The target is thioredoxin, a small redox protein that reduces disulfide bonds in other proteins. The nanobody discussed here sits beside its active-site cysteines, on a surface of loops and helices that includes an exposed tryptophan, several acidic side chains and a stretch of accessible backbone.

Target sequence: MAIDKVSDQSFDQDVLKSGSPVVVDFWAEWCGPCRMVAPILDEVSEELGDKLKIVKLNVDENPETASKYGIMSIPTLLLFKDGKIASRQVGAAPKAKLVQWINTSI

Starting nanobody: DVQLVESGGGLVQPGGSLRLSCAASGFTSDDYTMGWFRQAPGKEREFIGSIRWSDGTTFYAVSEKGRFTISRDNSKNTLYLQMNSLRPEDTAVYYCAAYDRRSDRLYYYWGQGTLVTVSS

The two are predicted to dock like this:
Amino acid sequence: MAIDKVSDQSFDQDVLKSGSPVVVDFWAEWCGPCRMVAPILDEVSEELGDKLKIVKLNVDENPETASKYGIMSIPTLLLFKDGKIASRQVGAAPKAKLVQWINTSI
Amino acid sequence: DVQLVESGGGLVQPGGSLRLSCAASGFTSDDYTMGWFRQAPGKEREFIGSIRWSDGTTFYAVSEKGRFTISRDNSKNTLYLQMNSLRPEDTAVYYCAAYDRRSDRLYYYWGQGTLVTVSS
């Protein structure tokens, strides 16, 4: 199942006003480690199911949101709960680390 | 070494126009993004817009209402911000920022800023 895109225009509705926790993957086409993380996030989404929503935001096309949340490097994952940042994971990581990070944060 | 130098700031009356420039040096390819930010007194720095240097694609803040236009002169490695219909609330220090798209860092390079004051 493909992870949905969000944008500067849709972020408020799709992330901040979501009823579920949301993990946002900040990425870009030119970022090699971002491409390595993408299939891992597909697996995490399948494993955790309805416990959270995973979306992605392309920082080249959506620089306003990346700047607002102080994203200084990619990939970066932000976990939002009830419209607020609950946790941050900087850099690529294996699936087990990401699942543990999410489970301790939701 | 990448350097960004802003110019063109100054005092302008409400309703006026001003064009800011940002001269870039030290990039070894066109594989970078440049953008404009501003910070008004007592407020958080805010994104205005950016341009992807390799193809000239521009992106603007959602709140931008079309008074500001980003352009470039590729031959001079210079980014422009055309500001029209200026209002007192546009008073701020305007910053040029950039990142090269070959690293994992975003908006690593910053200029010193240029002050724009909109007042009667």
């Amino acid at each position: 199942m493909a992870i949905d895109k969000v944008s500067d225009q849709s972020f408020d509705q799709d992330v901040l006003k979501s009823g579920s926790p949301v993990v946002v993957d900040f990425w870009a086409e030119w970022c090699g480690p971002c491409r390595m993380v993408a299939p891992i996030l597909d697996e995490v989404s399948e494993e955790l199911g309805d416990k959270l929503k995973i979306v992605k935001l392309n920082v080249d096309e959506n620089p306003e949101t990346a700047s607002k949340y102080g994203i200084m490097s990619i990939p970066t994952l932000l976990l939002f709960k009830d419209g607020k940042i609950a946790s941050r994971q900087v850099g690529a990581a294996p699936k087990a680390k990401l699942v543990q990070w999410i489970n301790t944060s939701i | 070494d990448v350097q960004l130098v802003e110019s063109g700031g100054g005092l302008v009356q409400p309703g006026g126009s001003l064009r800011l420039s940002c001269a870039a040096s030290g990039f070894t390819s066109d594989d970078y993004t440049m953008g404009w930010f501003r910070q008004a007194p007592g407020k958080e720095r805010e994104f205005i817009g950016s341009i992807r240097w390799s193809d000239g694609t521009t992106f603007y803040a959602v709140s931008e209402k079309g008074r500001f236009t980003i352009s470039r002169d590729n031959s001079k490695n210079t980014l422009y911000l055309q500001m029209n219909s200026l209002r007192p609330e546009d008073t701020a220090v305007y910053y040029c920022a950039a990142y090269d798209r070959r690293s994992d860092r975003l908006y690593y390079y910053w200029g010193q800023g240029t002050l724009v004051t909109v007042s009667s």

In the starting model, the nanobody's CDR3 gathers around target Trp30 and Asp60 and hydrogen-bonds to the backbone of target Met72 and Ile74. Its CDR2 and framework cover the region around target Pro63. All structures and outcomes here are computed rather than measured, so even a plausible effect on binding is only a prediction.

## Step 1: Tyr99Phe

With Tyr99Phe, predicted binding is stronger than for the starting design. This CDR3 tyrosine packs against target Trp30 and hydrogen-bonds to target Asp60, while phenylalanine keeps only the packing. The hydroxyl's bond may not repay the cost of removing it from water. Phe99 is carried forward.

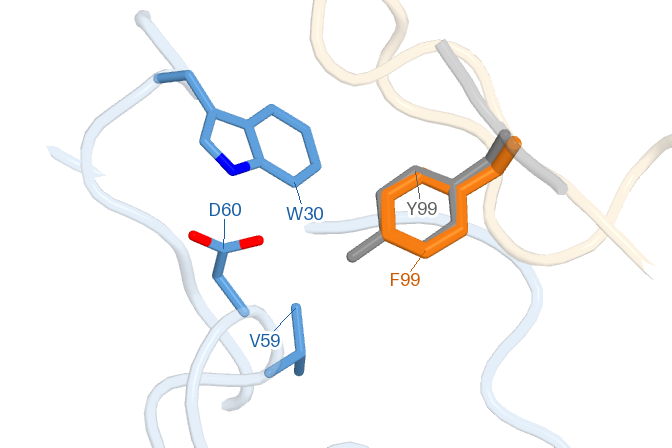
Tyr99Phe, with the old side chain in gray, the new one in orange, and target Trp30, Val59 and Asp60 in blue. Dashes in these pictures mark polar contacts in a single prediction; the discussion ignores those that don't recur across predictions.

## Step 2: Phe59Trp + Arg101Leu

Phe59Trp + Arg101Leu is predicted to impair binding severely and is dropped. Binder Phe59, in CDR2, rests on target Glu61 and Pro63, while Arg101, in CDR3, lies against target Trp30 and forms a salt bridge with target Asp60. The variant cannot be placed reliably. A bulkier ring, a lost charge or both could be responsible.

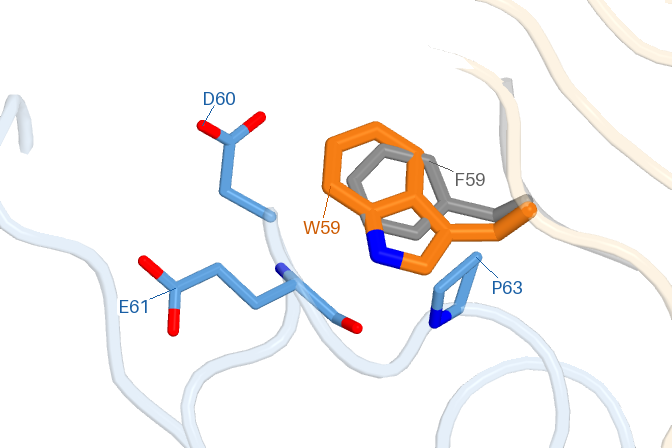
Phe59Trp laid onto the earlier design's pose, with target Asp60, Glu61 and Pro63.

## Step 3: Leu106Ile

Leu106Ile makes predicted affinity decrease sharply. This CDR3 leucine nestles among target Trp30, Val59, Ile71 and Met72, and its backbone hydrogen-bonds to that of Met72. Isoleucine yields no dependable binding mode. It is similarly hydrophobic but branches closer to the backbone, so shape probably matters here. Leucine stays.

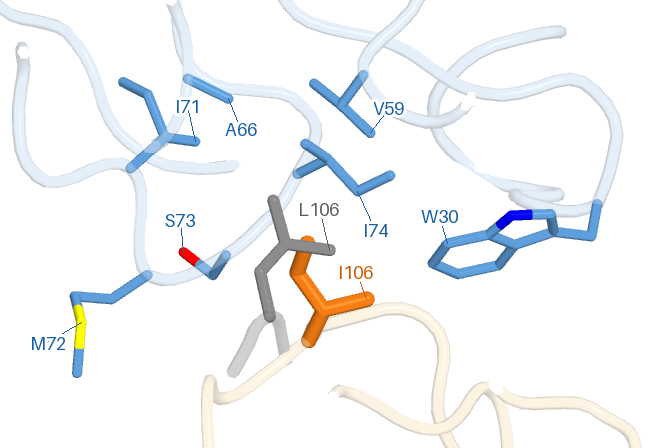
Leu106Ile among target residues including Trp30, Val59, Ile71 and Met72.

## Step 4: Phe99Val

Phe99Val scores far below the best design so far in predicted binding. It removes the ring that lies against target Trp30, and the nanobody's placement becomes uncertain. Since both tyrosine and phenylalanine make that contact, valine is probably too short to replace them. Phe99 remains.

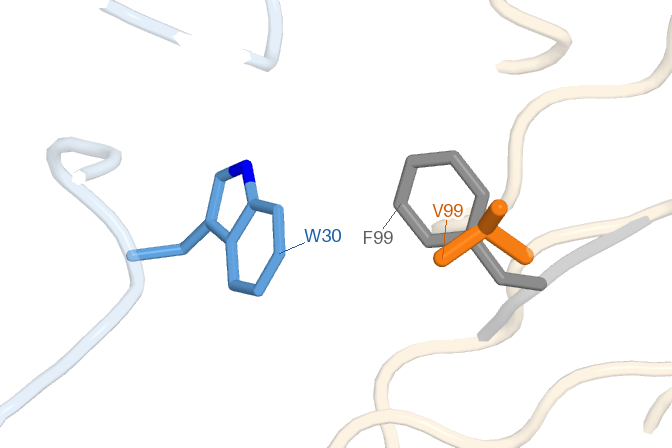
Phe99Val laid onto the earlier design's pose, beside target Trp30.

## Step 5: Asp104Pro

Asp104Pro leaves predicted binding about the same and is not adopted. Either residue at this CDR3 position makes a backbone-to-backbone hydrogen bond with target Ile74. Proline has no amide hydrogen, which suggests that the binder contributes its carbonyl and that the aspartate side chain adds little.

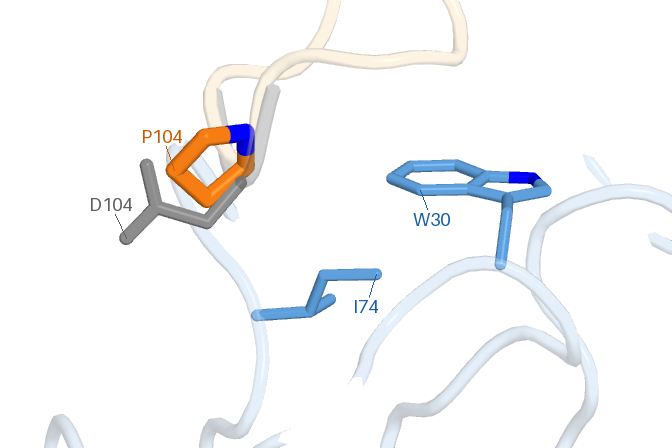
Asp104Pro with target Trp30 and Ile74.

## Step 6: Phe59Met

For Phe59Met, predicted binding is much weaker, and the mutation is discarded. The original ring covers target Glu61 and Pro63, whereas the variant has no convincing docked arrangement. Aromatic faces often stack well on proline, and a flexible methionine may be a poor substitute.

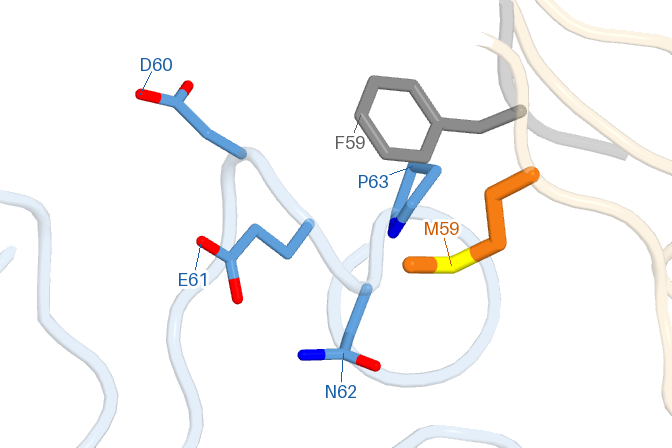
Phe59Met near target Asp60, Glu61, Asn62 and Pro63.

## Step 7: Thr33Ser + Asp104Thr

Thr33Ser + Asp104Thr is predicted to improve binding, and both mutations are kept. Binder position 33, in CDR1, only grazes target Asp60 before and after. Binder Thr104 retains the backbone bond to target Ile74 and now also packs against that residue. Threonine's methyl group plausibly suits this hydrophobic neighbour, though neither mutation is tested alone.

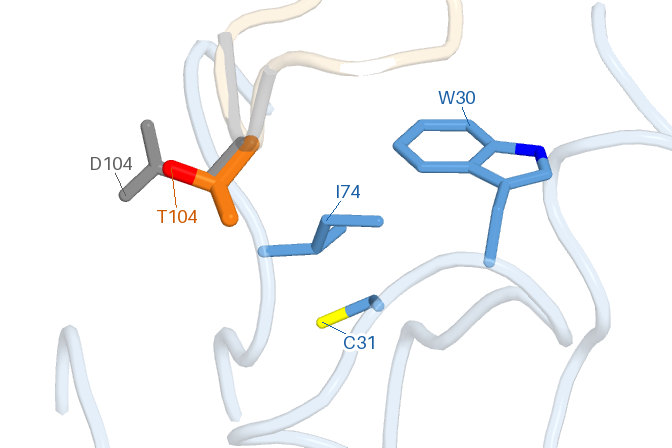
Asp104Thr with target Trp30, Cys31 and Ile74.

## Step 8: Ser33Lys

With Ser33Lys, predicted affinity decreases. Where serine hardly reaches target Asp60, lysine forms a salt bridge with it and a hydrogen bond to its backbone. However, binder Arg52, in CDR2, loses its own bond to that backbone. Lysine may be competing for a partner that is already well served, so new contacts need not mean a net gain. Ser33 stays.

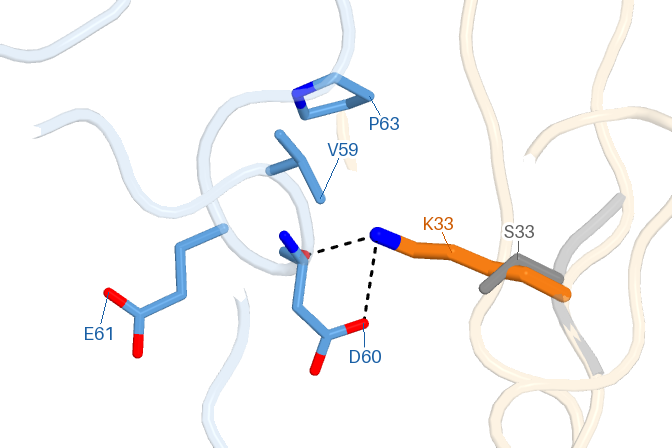
Ser33Lys with target Val59, Asp60, Glu61 and Pro63.

## Step 9: Phe59Leu

Phe59Leu is predicted to impair binding greatly and is set aside. With the ring over target Glu61 and Pro63 gone, no trustworthy complex emerges. Together with the methionine result, this suggests that hydrophobicity alone is insufficient and that the flat aromatic face matters.

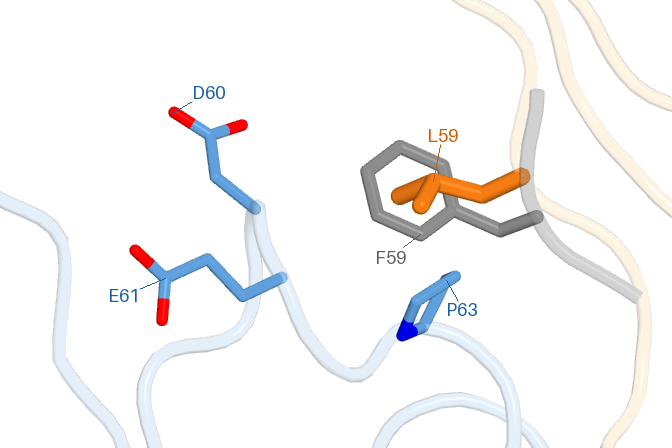
Phe59Leu beside target Asp60, Glu61 and Pro63.

## Step 10: Tyr107Trp

Tyr107Trp scores above the best design so far in predicted binding and is carried forward. Both residues at this CDR3 position make only glancing contact with target Pro63 and Ser67, so the contacts at this step do not explain the gain.

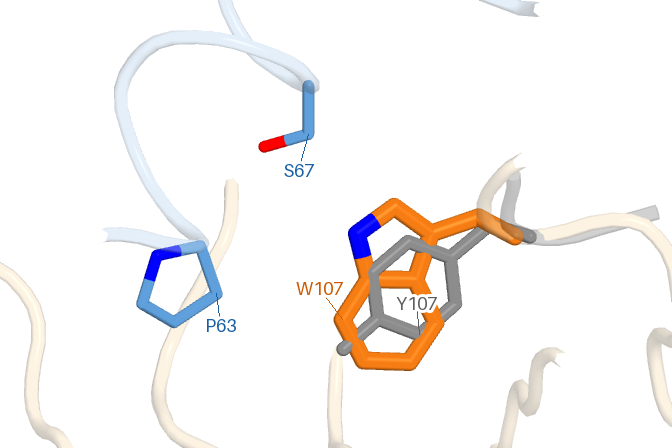
Tyr107Trp with target Pro63 and Ser67.

## Step 11: Ser103Asp

After Ser103Asp, predicted affinity is essentially unchanged. Serine and aspartate alike merely brush target Trp30, so the added charge at this edge of CDR3 probably has little to interact with. The mutation is not retained.

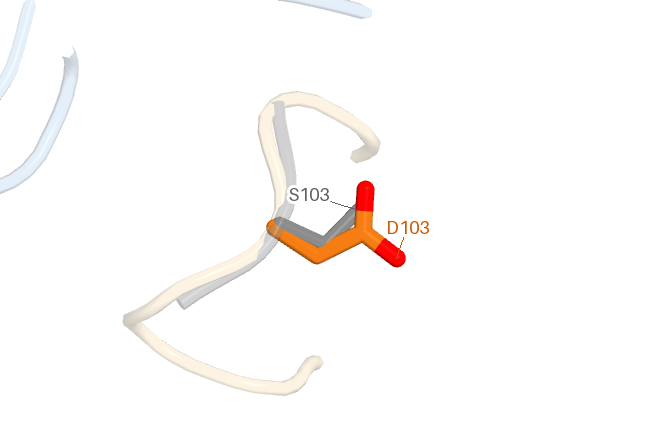
Ser103Asp, with no target residue close enough to be drawn.

## Step 12: Ser50Gly + Arg105Asn

Ser50Gly + Arg105Asn gives much weaker predicted binding, and neither is kept. Binder Ser50, in CDR2, has only marginal contact with target Pro63, as does CDR3's Arg105 with target Met72 and Ser73. Yet the variant cannot be positioned with confidence. Such light contacts do not explain the loss, which might instead involve the nanobody's own loop shape.

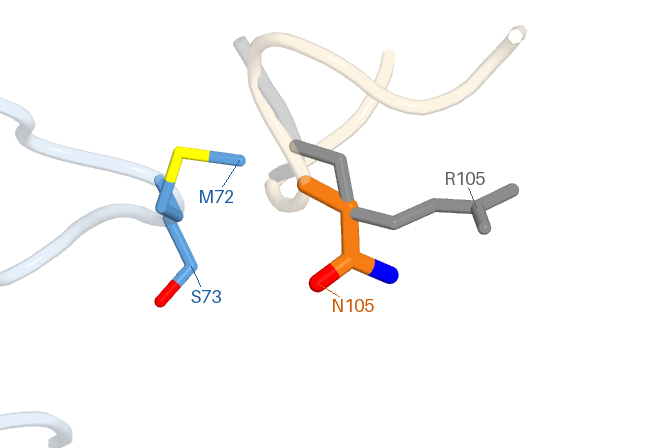
Arg105Asn beside target Met72 and Ser73.

## Step 13: Ser50Met + Arg101Trp

With Ser50Met + Arg101Trp, predicted affinity decreases steeply, and the pair is dropped. The modelled complex is unreliable. Methionine might crowd the spot where serine skims target Pro63, and tryptophan cannot reproduce arginine's salt bridge to target Asp60. As in step 2, the effect of losing binder Arg101 is not isolated.

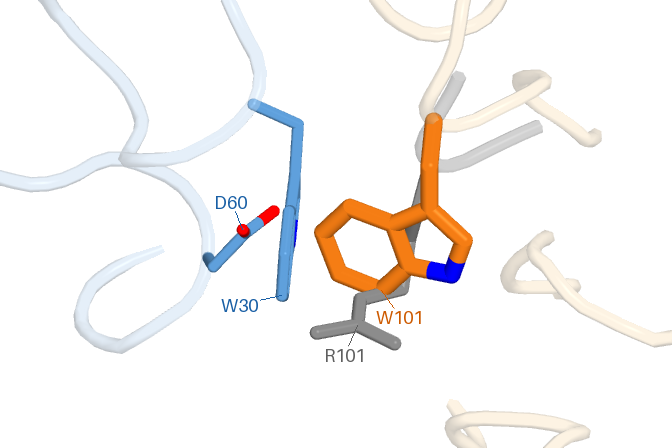
Arg101Trp with target Trp30 and Asp60.

## Step 14: Thr104Val + Trp107Leu

Thr104Val + Trp107Leu scores far below the best design so far in predicted binding and is discarded. Binder Val104 keeps the backbone bond to target Ile74 but shifts its packing from that residue to target Pro33. Binder Leu107 lacks even tryptophan's light contact with target Pro63 and Ser67.

The effects spread further. Binder Arg52 loses its salt bridge to target Asp60, binder Phe99 comes off target Trp30, and binder Leu106 trades target Val59 for Trp30 and Met72. This looks like a shift of the wider interface, which either mutation could cause.

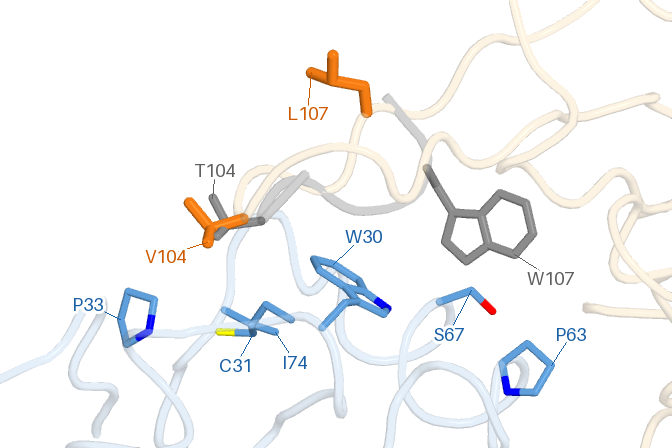
Thr104Val + Trp107Leu with target residues including Pro33, Pro63, Ser67 and Ile74.

## Step 15: Arg102Lys + Ser103Gly

Arg102Lys + Ser103Gly increases predicted affinity, and both are carried forward. These CDR3 positions remain at the fringe of target Trp30, with glycine also just reaching target Cys31. The clearer change is at binder Leu106, which gains packing against target Trp30 and Met72. The pair may let the loop settle more closely, although those same gains accompany a loss in step 14 and cannot be the whole story.

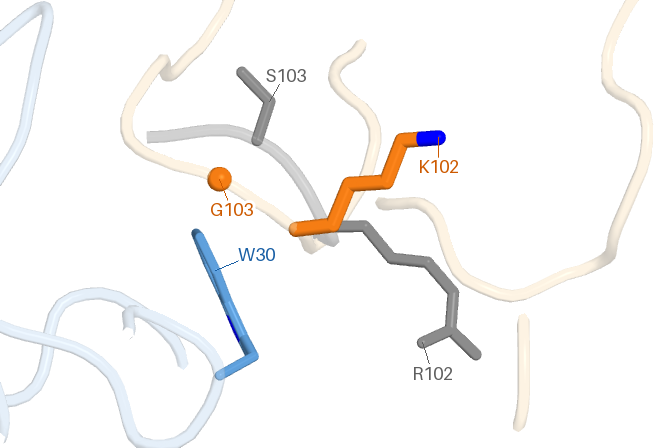
Arg102Lys + Ser103Gly near target Trp30.

## Step 16: Arg101Lys + Trp107Val

For Arg101Lys + Trp107Val, predicted binding is weaker, so neither is adopted. Binder Lys101 still lies against target Trp30 but, despite its charge, loses the salt bridge to target Asp60. Binder Trp107 by now hydrogen-bonds to target Ser67, whereas valine makes no consistent contact.

Binder Arg52 also loses its salt bridge to target Asp60, and binder Phe99 and Leu106 lose their packing with target Trp30 and Ile74, respectively. Either mutation may loosen the surrounding network.

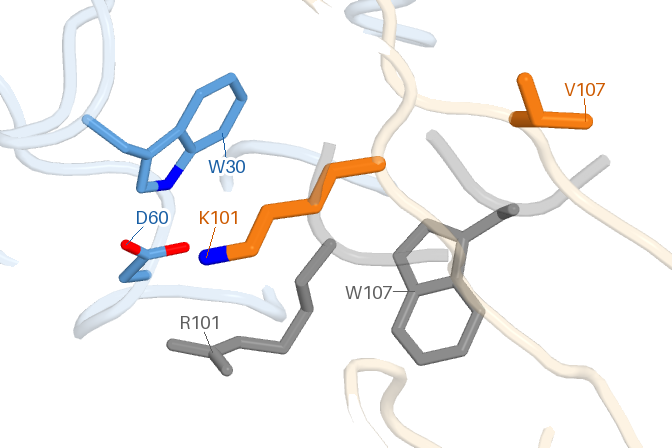
Arg101Lys + Trp107Val with target Trp30 and Asp60, the old binder laid onto the new pose.

## The overall best design

The best design is the one from step 15, carrying Thr33Ser + Tyr99Phe + Arg102Lys + Ser103Gly + Asp104Thr + Tyr107Trp. Its predicted binding is much stronger than that of the start, and its interface is modelled with confidence.

Final sequence: DVQLVESGGGLVQPGGSLRLSCAASGFTSDDYSMGWFRQAPGKEREFIGSIRWSDGTTFYAVSEKGRFTISRDNSKNTLYLQMNSLRPEDTAVYYCAAFDRKGTRLWYYWGQGTLVTVSS

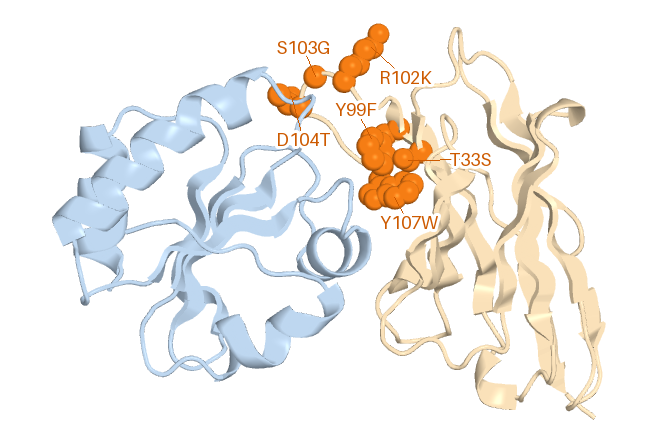
The whole final complex, with the target in pale blue, the binder in pale orange and the side chains that differ from the start as orange spheres.

## What this target wants from a binder

The predictions favor close hydrophobic packing around target Trp30, supplied by phenylalanine at binder position 99 and leucine at 106. Binder positions 104 and 106 pair with the backbone of target Ile74 and Met72, and threonine at 104 adds packing. Around target Pro63, they favor phenylalanine at binder position 59, with tryptophan at 107 near target Ser67. Binder framework residues Phe37, Phe47, Ala61 and Val62 also contact the target but are never varied.

Binder Arg52 and Arg101 pair with target Asp60, and keeping both looks preferable, although the first is never mutated and the second only in pairs. Beside them, a small residue at binder position 33 fares better than lysine.

The predictions argue against aliphatic replacements for binder Phe59, valine at 99 and isoleucine at 106. Less certainly, since these mutations come in pairs, they also argue against replacing binder Ser50 or Arg105, or giving up the aromatic ring at 107.